A phenylalanine on a strand marks this site on a bacterial putative Se/S carrier protein-like domain-containing protein. Around it, the target offers a strand edge, loops, and a helix bearing both nonpolar and charged side chains.

Target: MTTEAYEVVLFHSVSYALKAEKILKAKNISYKLIPVPRHISSDCGFCVRFPSRLHRQVVDALRDSVEFVAIRPL

Starting minibinder, 85 residues: NLEGLPPGSPAARREMRRLTRVMRRELREIIRALGADEPDPSEETRERIREARRAYRQGLREAIASQGANFAQIIREALVRALNN

Folding the sequences together gives this model.
Amino acid sequence: MTTEAYEVVLFHSVSYALKAEKILKAKNISYKLIPVPRHISSDCGFCVRFPSRLHRQVVDALRDSVEFVAIRPL
Amino acid sequence: NLEGLPPGSPAARREMRRLTRVMRRELREIIRALGADEPDPSEETRERIREARRAYRQGLREAIASQGANFAQIIREALVRALNN
């Protein structure tokens, strides 16, 4: 059994997360909108999950387009 | 956060009210981001907004019924199901 590693992009608000989603979708970068996992924060909103192998693509797509708080392992 | 609060207690009810206000604000942000402020939104936009509102209402009912530490998580999970393709 193979487990794929994921990372999440954290945002200041759901509006930023949805903007990031539009950008990643337009660039055909694989992602999923999910609630922030409880081990990261019990009261944070939404984040964008993506396969770790796509880290550079995600950072490059978002860096100058959508402000984000952090990227961290899931 | 409802974690550690006795179900049905005054503290739990206050926290549920606070969380409901937070979640309602997040729903407004989502709806706006989907295109609710456009003067003539497309039918696709309108349907996504209706789906988000339905998911919020169902998630809220489930979250209230759960009376557990997962209040906001239950609602957000319902919302992301509606938002994901």
């Amino acid at each position: 059994m193979t487990t794929e590693a994921y990372e999440v992009v954290l945002f200041h608000s759901v509006s930023y997360a949805l903007k990031a989603e539009k950008i990643l979708k337009a660039k055909n970068i694989s992602y999923k909108l999910i609630p922030v996992p409880r081990h990261i924060s019990s009261d944070c909103g939404f984040c964008v999950r993506f396969p770790s192998r796509l880290h550079r693509q995600v950072v490059d797509a978002l860096r100058d387009s959508v402000e984000f708080v952090a990227i961290r392992p899931l | 956060n409802l974690e550690g609060l006795p179900p049905g207690s005054p503290a739990a009810r206050r926290e549920m009210r606070r969380l409901t206000r937070v979640m309602r604000r997040e729903l407004r942000e989502i709806i706006r981001a989907l295109g609710a402020d456009e003067p003539d939104p497309s039918e696709e936009t309108r349907e996504r907004i209706r789906e988000a509102r339905r998911a919020y209402r169902q998630g809220l009912r489930e979250a209230i019924a759960s009376q557990g530490a997962n209040f906001a998580q239950i609602i957000r999970e319902a919302l992301v199901r509606a938002l994901n393709n």

Every structure and binding verdict here comes from computation, not experiment. Initially, binder helix 1 meets target V14, L18 and F46, while helix 3 covers F46 and the L33–P35 strand. Each mutant is built on the reference, the best design so far, and swaps always name binder residues.

## Mutant 1

With E26Y/A33K/V80W/N84Q in place, the binder is predicted to fall far short of the reference. In helix 3, V80 sits against target L33, I34, P35 and F46, and N84 hydrogen-bonds to the L33 backbone. Larger side chains may disrupt that fit, but no reliable pose emerges, and the helix 1 swaps could also contribute.

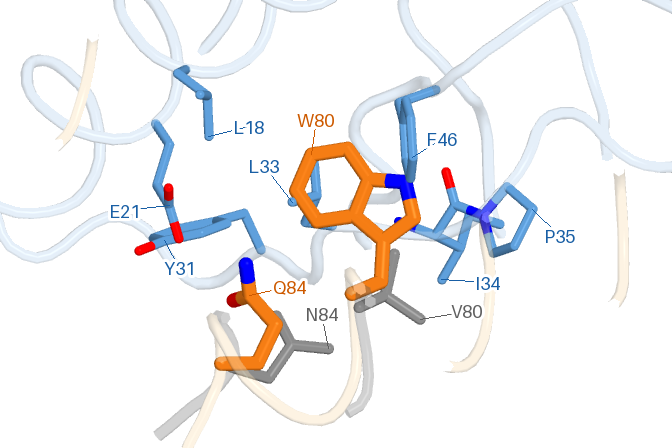
V80W/N84Q overlaid on the earlier pose near target L33, P35 and F46, with old side chains gray, new ones orange and target residues blue. Dashes in these pictures mark polar contacts in a single prediction; the discussion ignores those that don't recur across predictions.

## Mutant 2

The A33L/A69Q/E77V/V80W mutant's predicted grip is far looser than the reference's. It enlarges A33, which rests on target L18, and again puts tryptophan against the strand. Crowding at either spot could explain why the binder cannot be confidently placed.

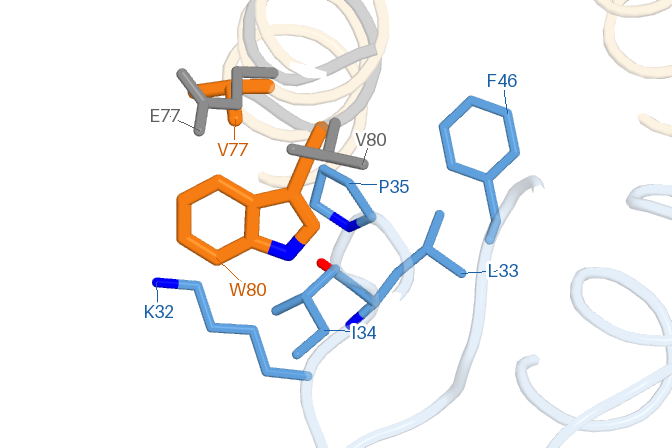
V80W/E77V overlaid on the earlier pose, beside target L33, P35 and F46.

## Mutant 3

Swapping in A33D/Q73Y/R76F/E77M is expected to leave a much weaker binder, with no dependable pose. Helix 3's R76 lies across target P35, G45 and F46 and hydrogen-bonds to the C44 backbone, which a phenyl ring cannot do. A33D may also force a charge against nonpolar target L18.

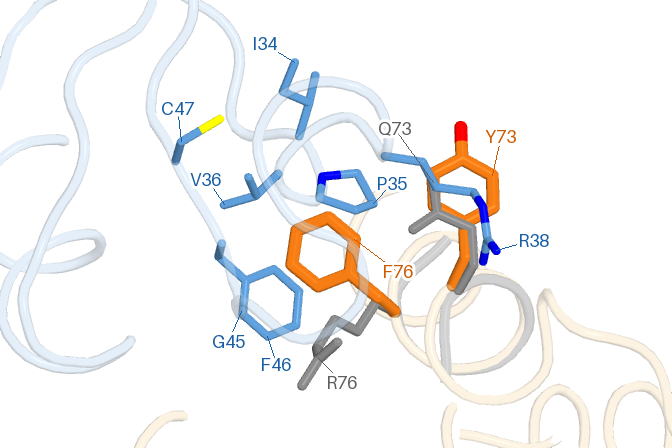
R76F/Q73Y overlaid on the earlier pose, near target P35, R38 and F46.

## Mutant 4

E3W/R76H is predicted to be affinity-reducing. Loop residue E3 gives up its salt bridge to target R38, which tryptophan only grazes. The shorter H76 keeps target P35 and F46 but loses G45 and the C44 bond. Packing on target L18 and L33 also thins.

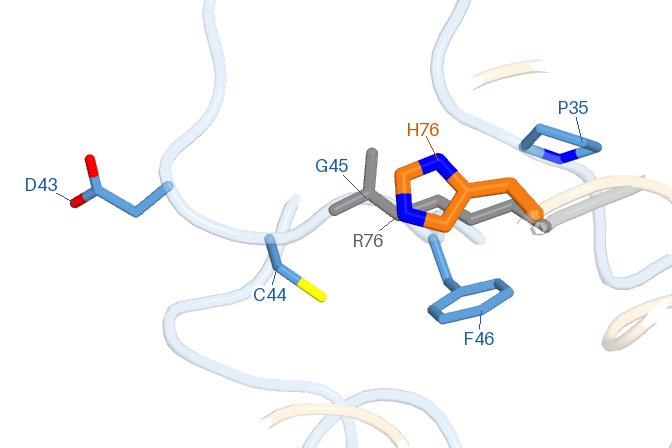
R76H beside target P35, C44, G45 and F46.

## Mutant 5

N1Y/A69E/V80F appears to impair modelled binding severely, leaving the pose uncertain. Loop residue A69 bonds to target R38 through its backbone, which glutamate could in principle preserve, and N1 is peripheral. Suspicion therefore falls on another aromatic ring at position 80.

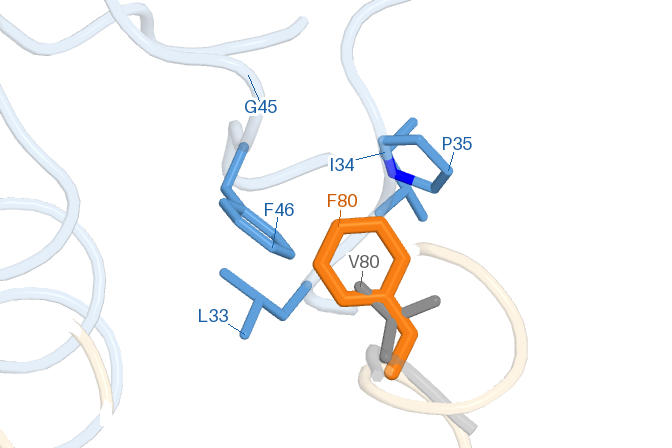
V80F with target L33, I34, P35 and F46.

## Mutant 6

The binder takes P6E/D37L, and the predicted outcome is an improvement. In helix 1, D37 has no lasting partner, whereas L37 nestles against target L18 and K22 and makes a backbone hydrogen bond to K22. Leucine suits both L18 and the lysine's hydrocarbon stem, making it the likelier contributor, since loop position 6 stays off the target.

Binder E26 also gains target F46 and E29 bonds to S13 and S15, while A33 leaves L18. Both swaps carry forward.

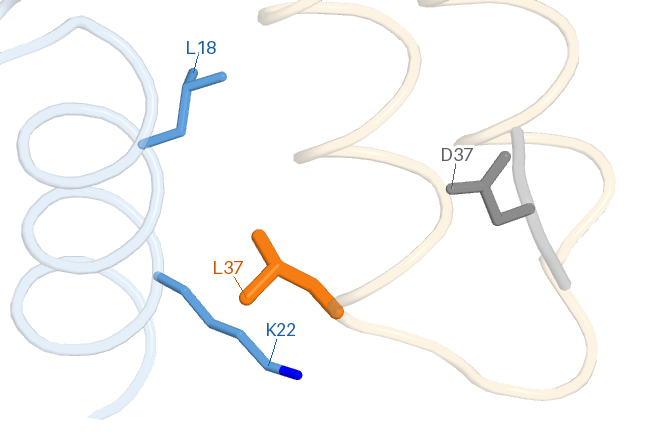
D37L near target L18 and K22, with the old binder overlaid on the new pose.

## Mutant 7

With Q73G/E77Y/L83N/N84Q in place, the binder is predicted to underperform the reference badly, and finds no convincing pose. L83 and N84 both hold target L33. Asparagine at 83 sacrifices a nonpolar side chain, glutamine at 84 may overshoot the backbone bond, and glycine could loosen helix 3.

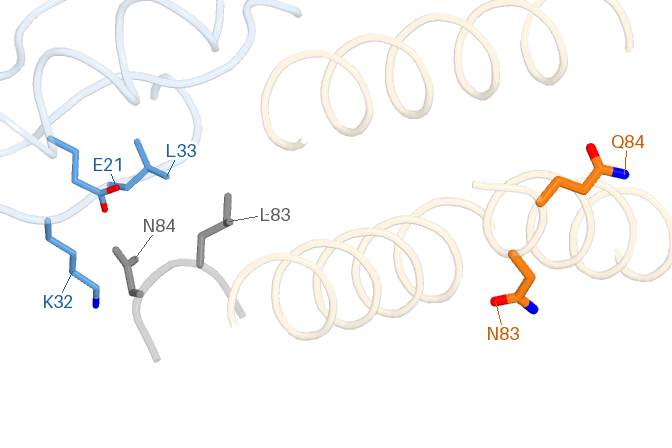
N84Q/L83N overlaid on the earlier pose, near target E21, K32 and L33.

## Mutant 8

The M16I/A33R mutant's modelled grip is looser than before. Position 16 stays out of contact, while R33 leans on target L18 instead of alanine's partner, S15. Binder L34 loses L18, L37 its bond to target K22, and R48 its salt bridge to target E21. The long arginine may displace its neighbours.

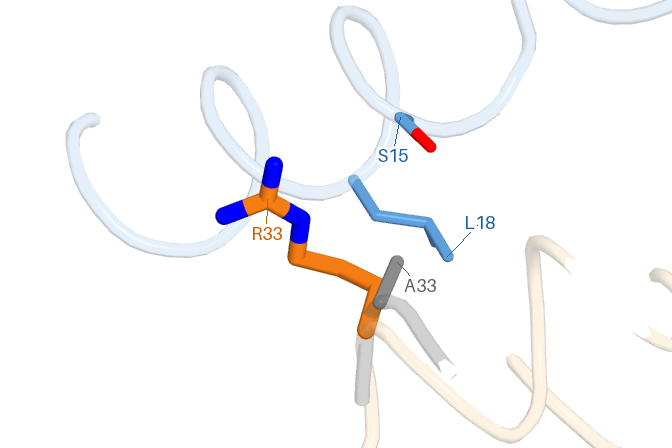
A33R beside target S15 and L18.

## Mutant 9

Swapping in E29T/I30L/E77I/N85Q is expected to make a stronger binder. The contacts do not readily explain why: T29 drops the hydrogen bonds to target S13 and S15, L30 only brushes V14 and L18, and positions 77 and 85 contribute little contact either way. Binder Q73 does gain a bond to the target's V36 backbone, though packing is lost elsewhere. All four swaps enter the reference.

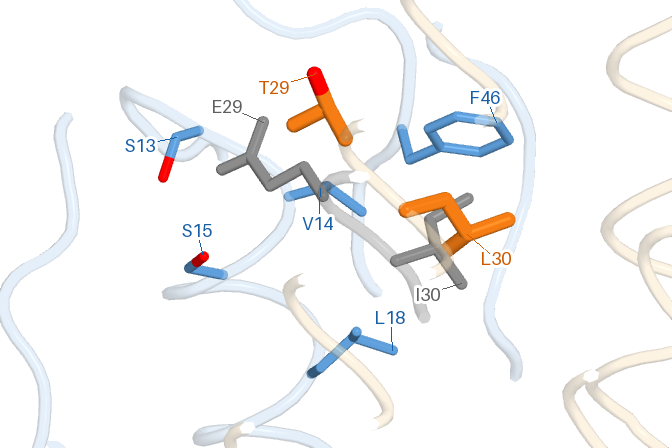
E29T/I30L with target S13, V14, S15 and L18.

## Mutant 10

L30M/L34M/L37W/Q73W is computed to be strongly affinity-reducing. M30 reaches target V14 and F46, but M34 and W37 surrender the leucines' close fit on L18. W73 trades the bond to target V36 for contact with P35 and P37. The new nonpolar contacts seem a poor exchange for those lost.

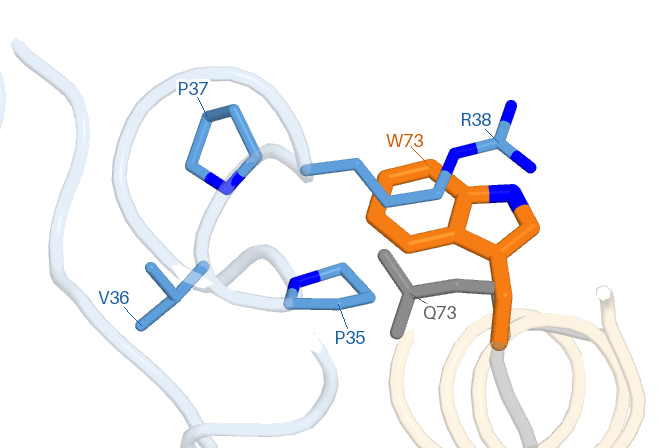
Q73W beside target P35, V36, P37 and R38.

## Mutant 11

T29D/R76Y/I77V appears to impair predicted binding greatly. Y76 keeps arginine's partners and adds target C44, while positions 29 and 77 remain marginal. The cost may be indirect: binder Q73 lets go of target V36 and R38, and binder V80 comes off L33.

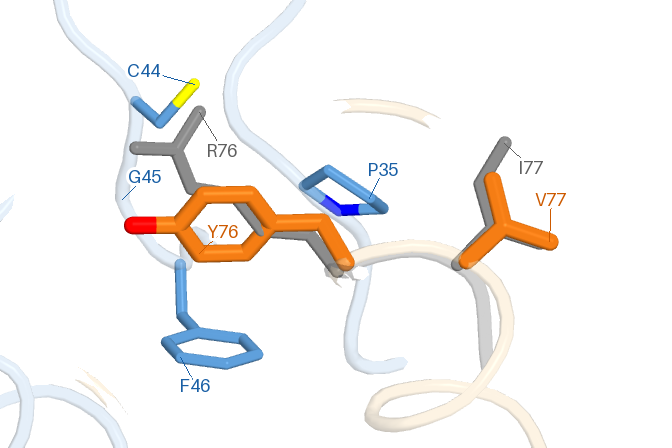
R76Y/I77V with target P35, C44, G45 and F46.

## Mutant 12

The binder takes E26R/R76I/L83Y, and the predicted outcome is a steep decline, without a trustworthy pose. Short, branched isoleucine may not span target P35, G45 and F46 as R76 does. Tyrosine could crowd target L33, and position 26 reverses its charge near F46.

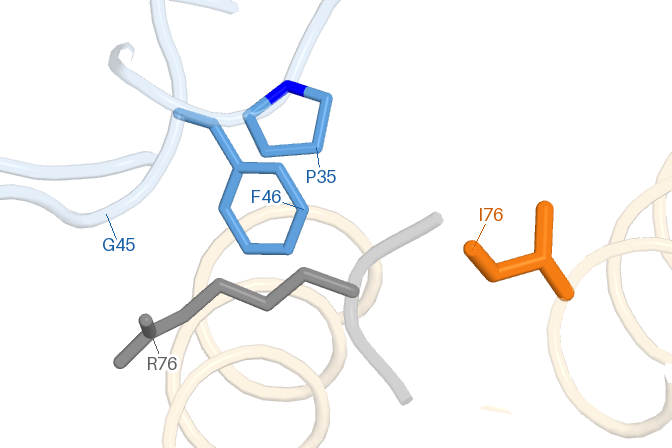
R76I overlaid on the earlier pose, against target P35, G45 and F46.

## Mutant 13

With L34V/L37A/N84M in place, the binder is expected to trail the reference by far, and its placement is unresolved. Two leucines covering target L18 shrink, and methionine lacks the amide that bonds to the target's L33 backbone. Helices 1 and 3 may thus lose their footing together.

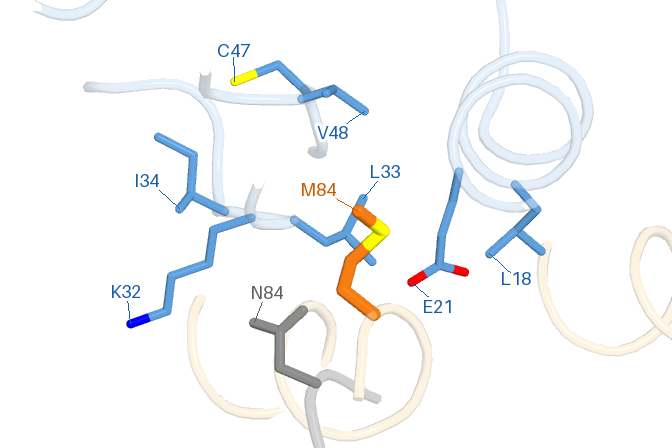
N84M overlaid on the earlier pose, near target K32, L33 and I34.

## Mutant 14

The R48V/Q73W/V80M mutant's computed grip is much looser, with no clear pose. Valine cannot replace the salt bridge from helix 2's R48 to target E21. Tryptophan again removes the glutamine that bonds to target V36, and methionine lengthens closely packed position 80. Any of these could matter.

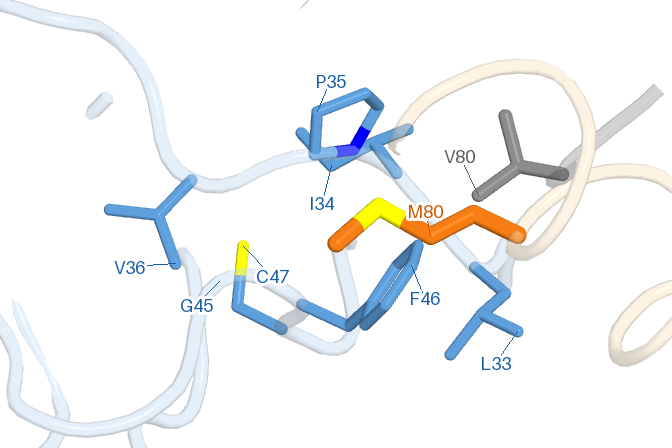
V80M overlaid on the earlier pose, among target L33, I34, P35 and F46.

## Mutant 15

Swapping in T29E/L79I/V80T is predicted to yield a stronger binder. The restored E29 rests on target V14, and binder E26 regains F46. In helix 3, I79 keeps target F46, and T80 keeps all of valine's partners. Threonine shares valine's branched shape, suggesting that size matters more here than strict hydrophobicity. No swap is isolated, and all three carry forward.

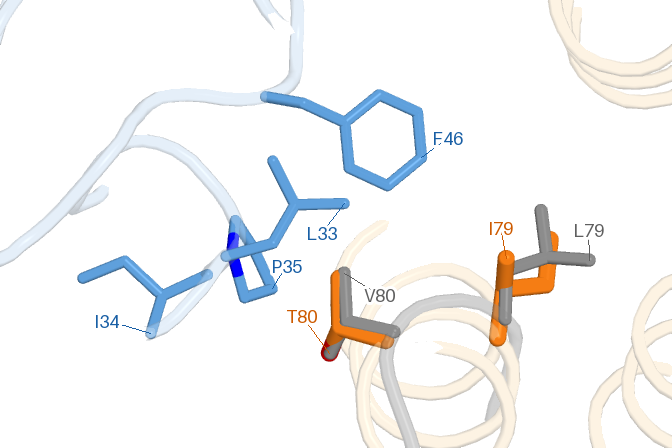
V80T/L79I against target L33, I34, P35 and F46.

## Mutant 16

E44D/N84I is predicted to be sharply affinity-reducing, and no firm pose results. E44D shortens the helix 2 side chain that pairs with target K25. Isoleucine at 84 has no polar group to offer the target's L33 backbone. This mutant alone cannot separate the two.

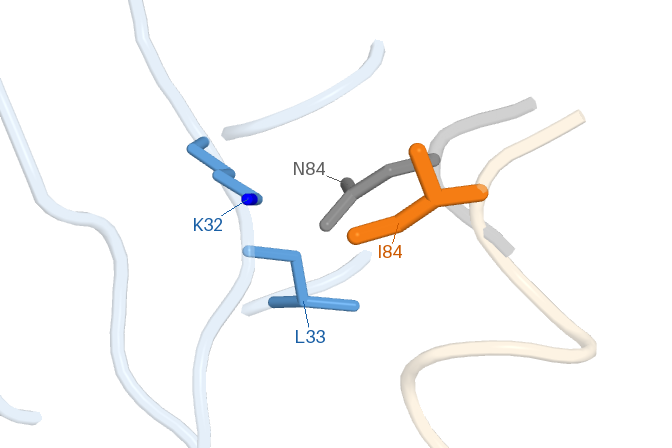
N84I beside target K32 and L33.

## Mutant 17

L37D/I74R/T80V/Q85N appears to damage modelled binding heavily. Aspartate at 37 abandons target L18, K19 and K22, and binder I79 slips off F46. V80 retains threonine's partners, and positions 74 and 85 stay clear of the target, so losing the leucine is the likeliest cause.

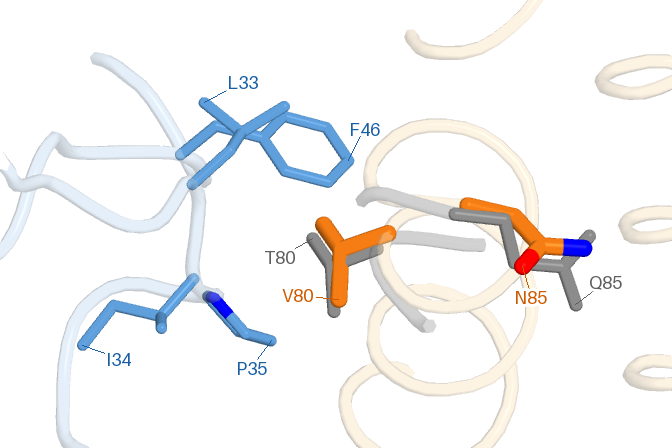
T80V/Q85N, with target L33, I34, P35 and F46.

## Mutant 18

The binder takes L30Y/N70H, and the computed outcome is a large decline. Tyrosine may be too bulky where L30 meets target L18, and histidine may not reproduce loop residue N70's hydrogen bond to target R38. There is no credible pose to check either idea.

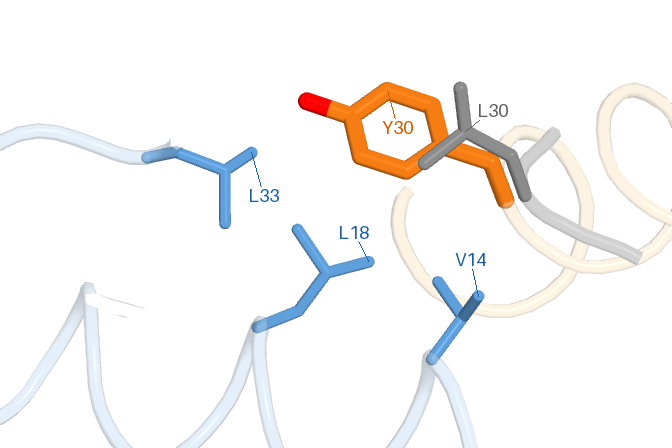
L30Y near target V14, L18 and L33.

## Mutant 19

With E44D/R76W/I77V in place, the binder is predicted to roughly match the reference. W76 covers arginine's partners, V77 meets target P35, and D44 loses target K25. Binder L30 and L83 gain F46 and E3 pairs with R38, perhaps offsetting contacts lost by binder E26 and Q73. Tolerance of E44D here points to N84I as mutant 16's main liability. These swaps are not kept.

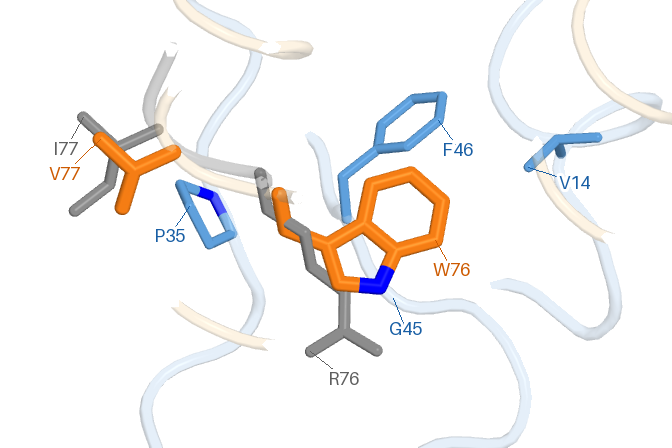
R76W/I77V with target V14, P35, G45 and F46.

## The resulting design

The best design is mutant 15, predicted to bind far better than the start. It carries P6E/I30L/D37L/E77I/L79I/V80T/N85Q, with position 29 back at glutamate.

Final sequence: NLEGLEPGSPAARREMRRLTRVMRRELRELIRALGALEPDPSEETRERIREARRAYRQGLREAIASQGANFAQIIRIAITRALNQ

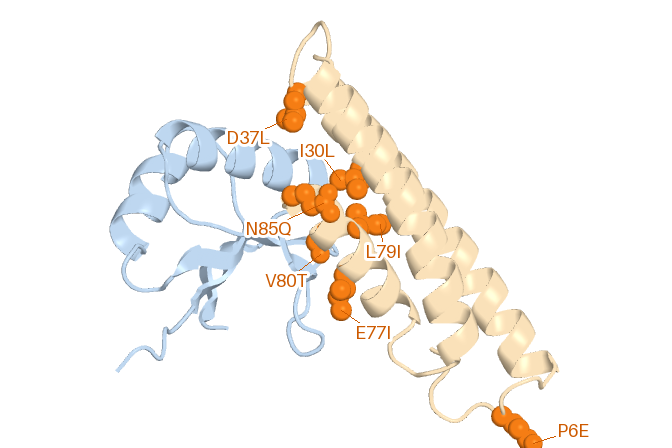
The final complex, with the target pale blue, the binder pale orange and side chains that differ from the start as orange spheres.

Because swaps always come in groups, preferences at single positions are inferences. Around target L18, the predictions favor leucines at binder positions 30, 34 and 37, with the best support for 37, and a small alanine at 33. Binder E26 and E29 add packing on target F46 and V14. Salt bridges join binder R48 to target E21 and E44 to K25, though the latter looks dispensable.

Along the target's strand and F46, they favor compact threonine or valine at 80, aliphatic residues at 79 and 83, and arginine at 76, where tryptophan is tolerated in one combination. Amide side chains supply the hydrogen bonds: binder N84 to the target's L33 backbone, Q73 to the V36 backbone, and N70 to R38.

The predictions argue against aromatic or long side chains at 80, enlarging 33, replacing N84 or Q73, and putting aspartate, alanine or tryptophan at 37.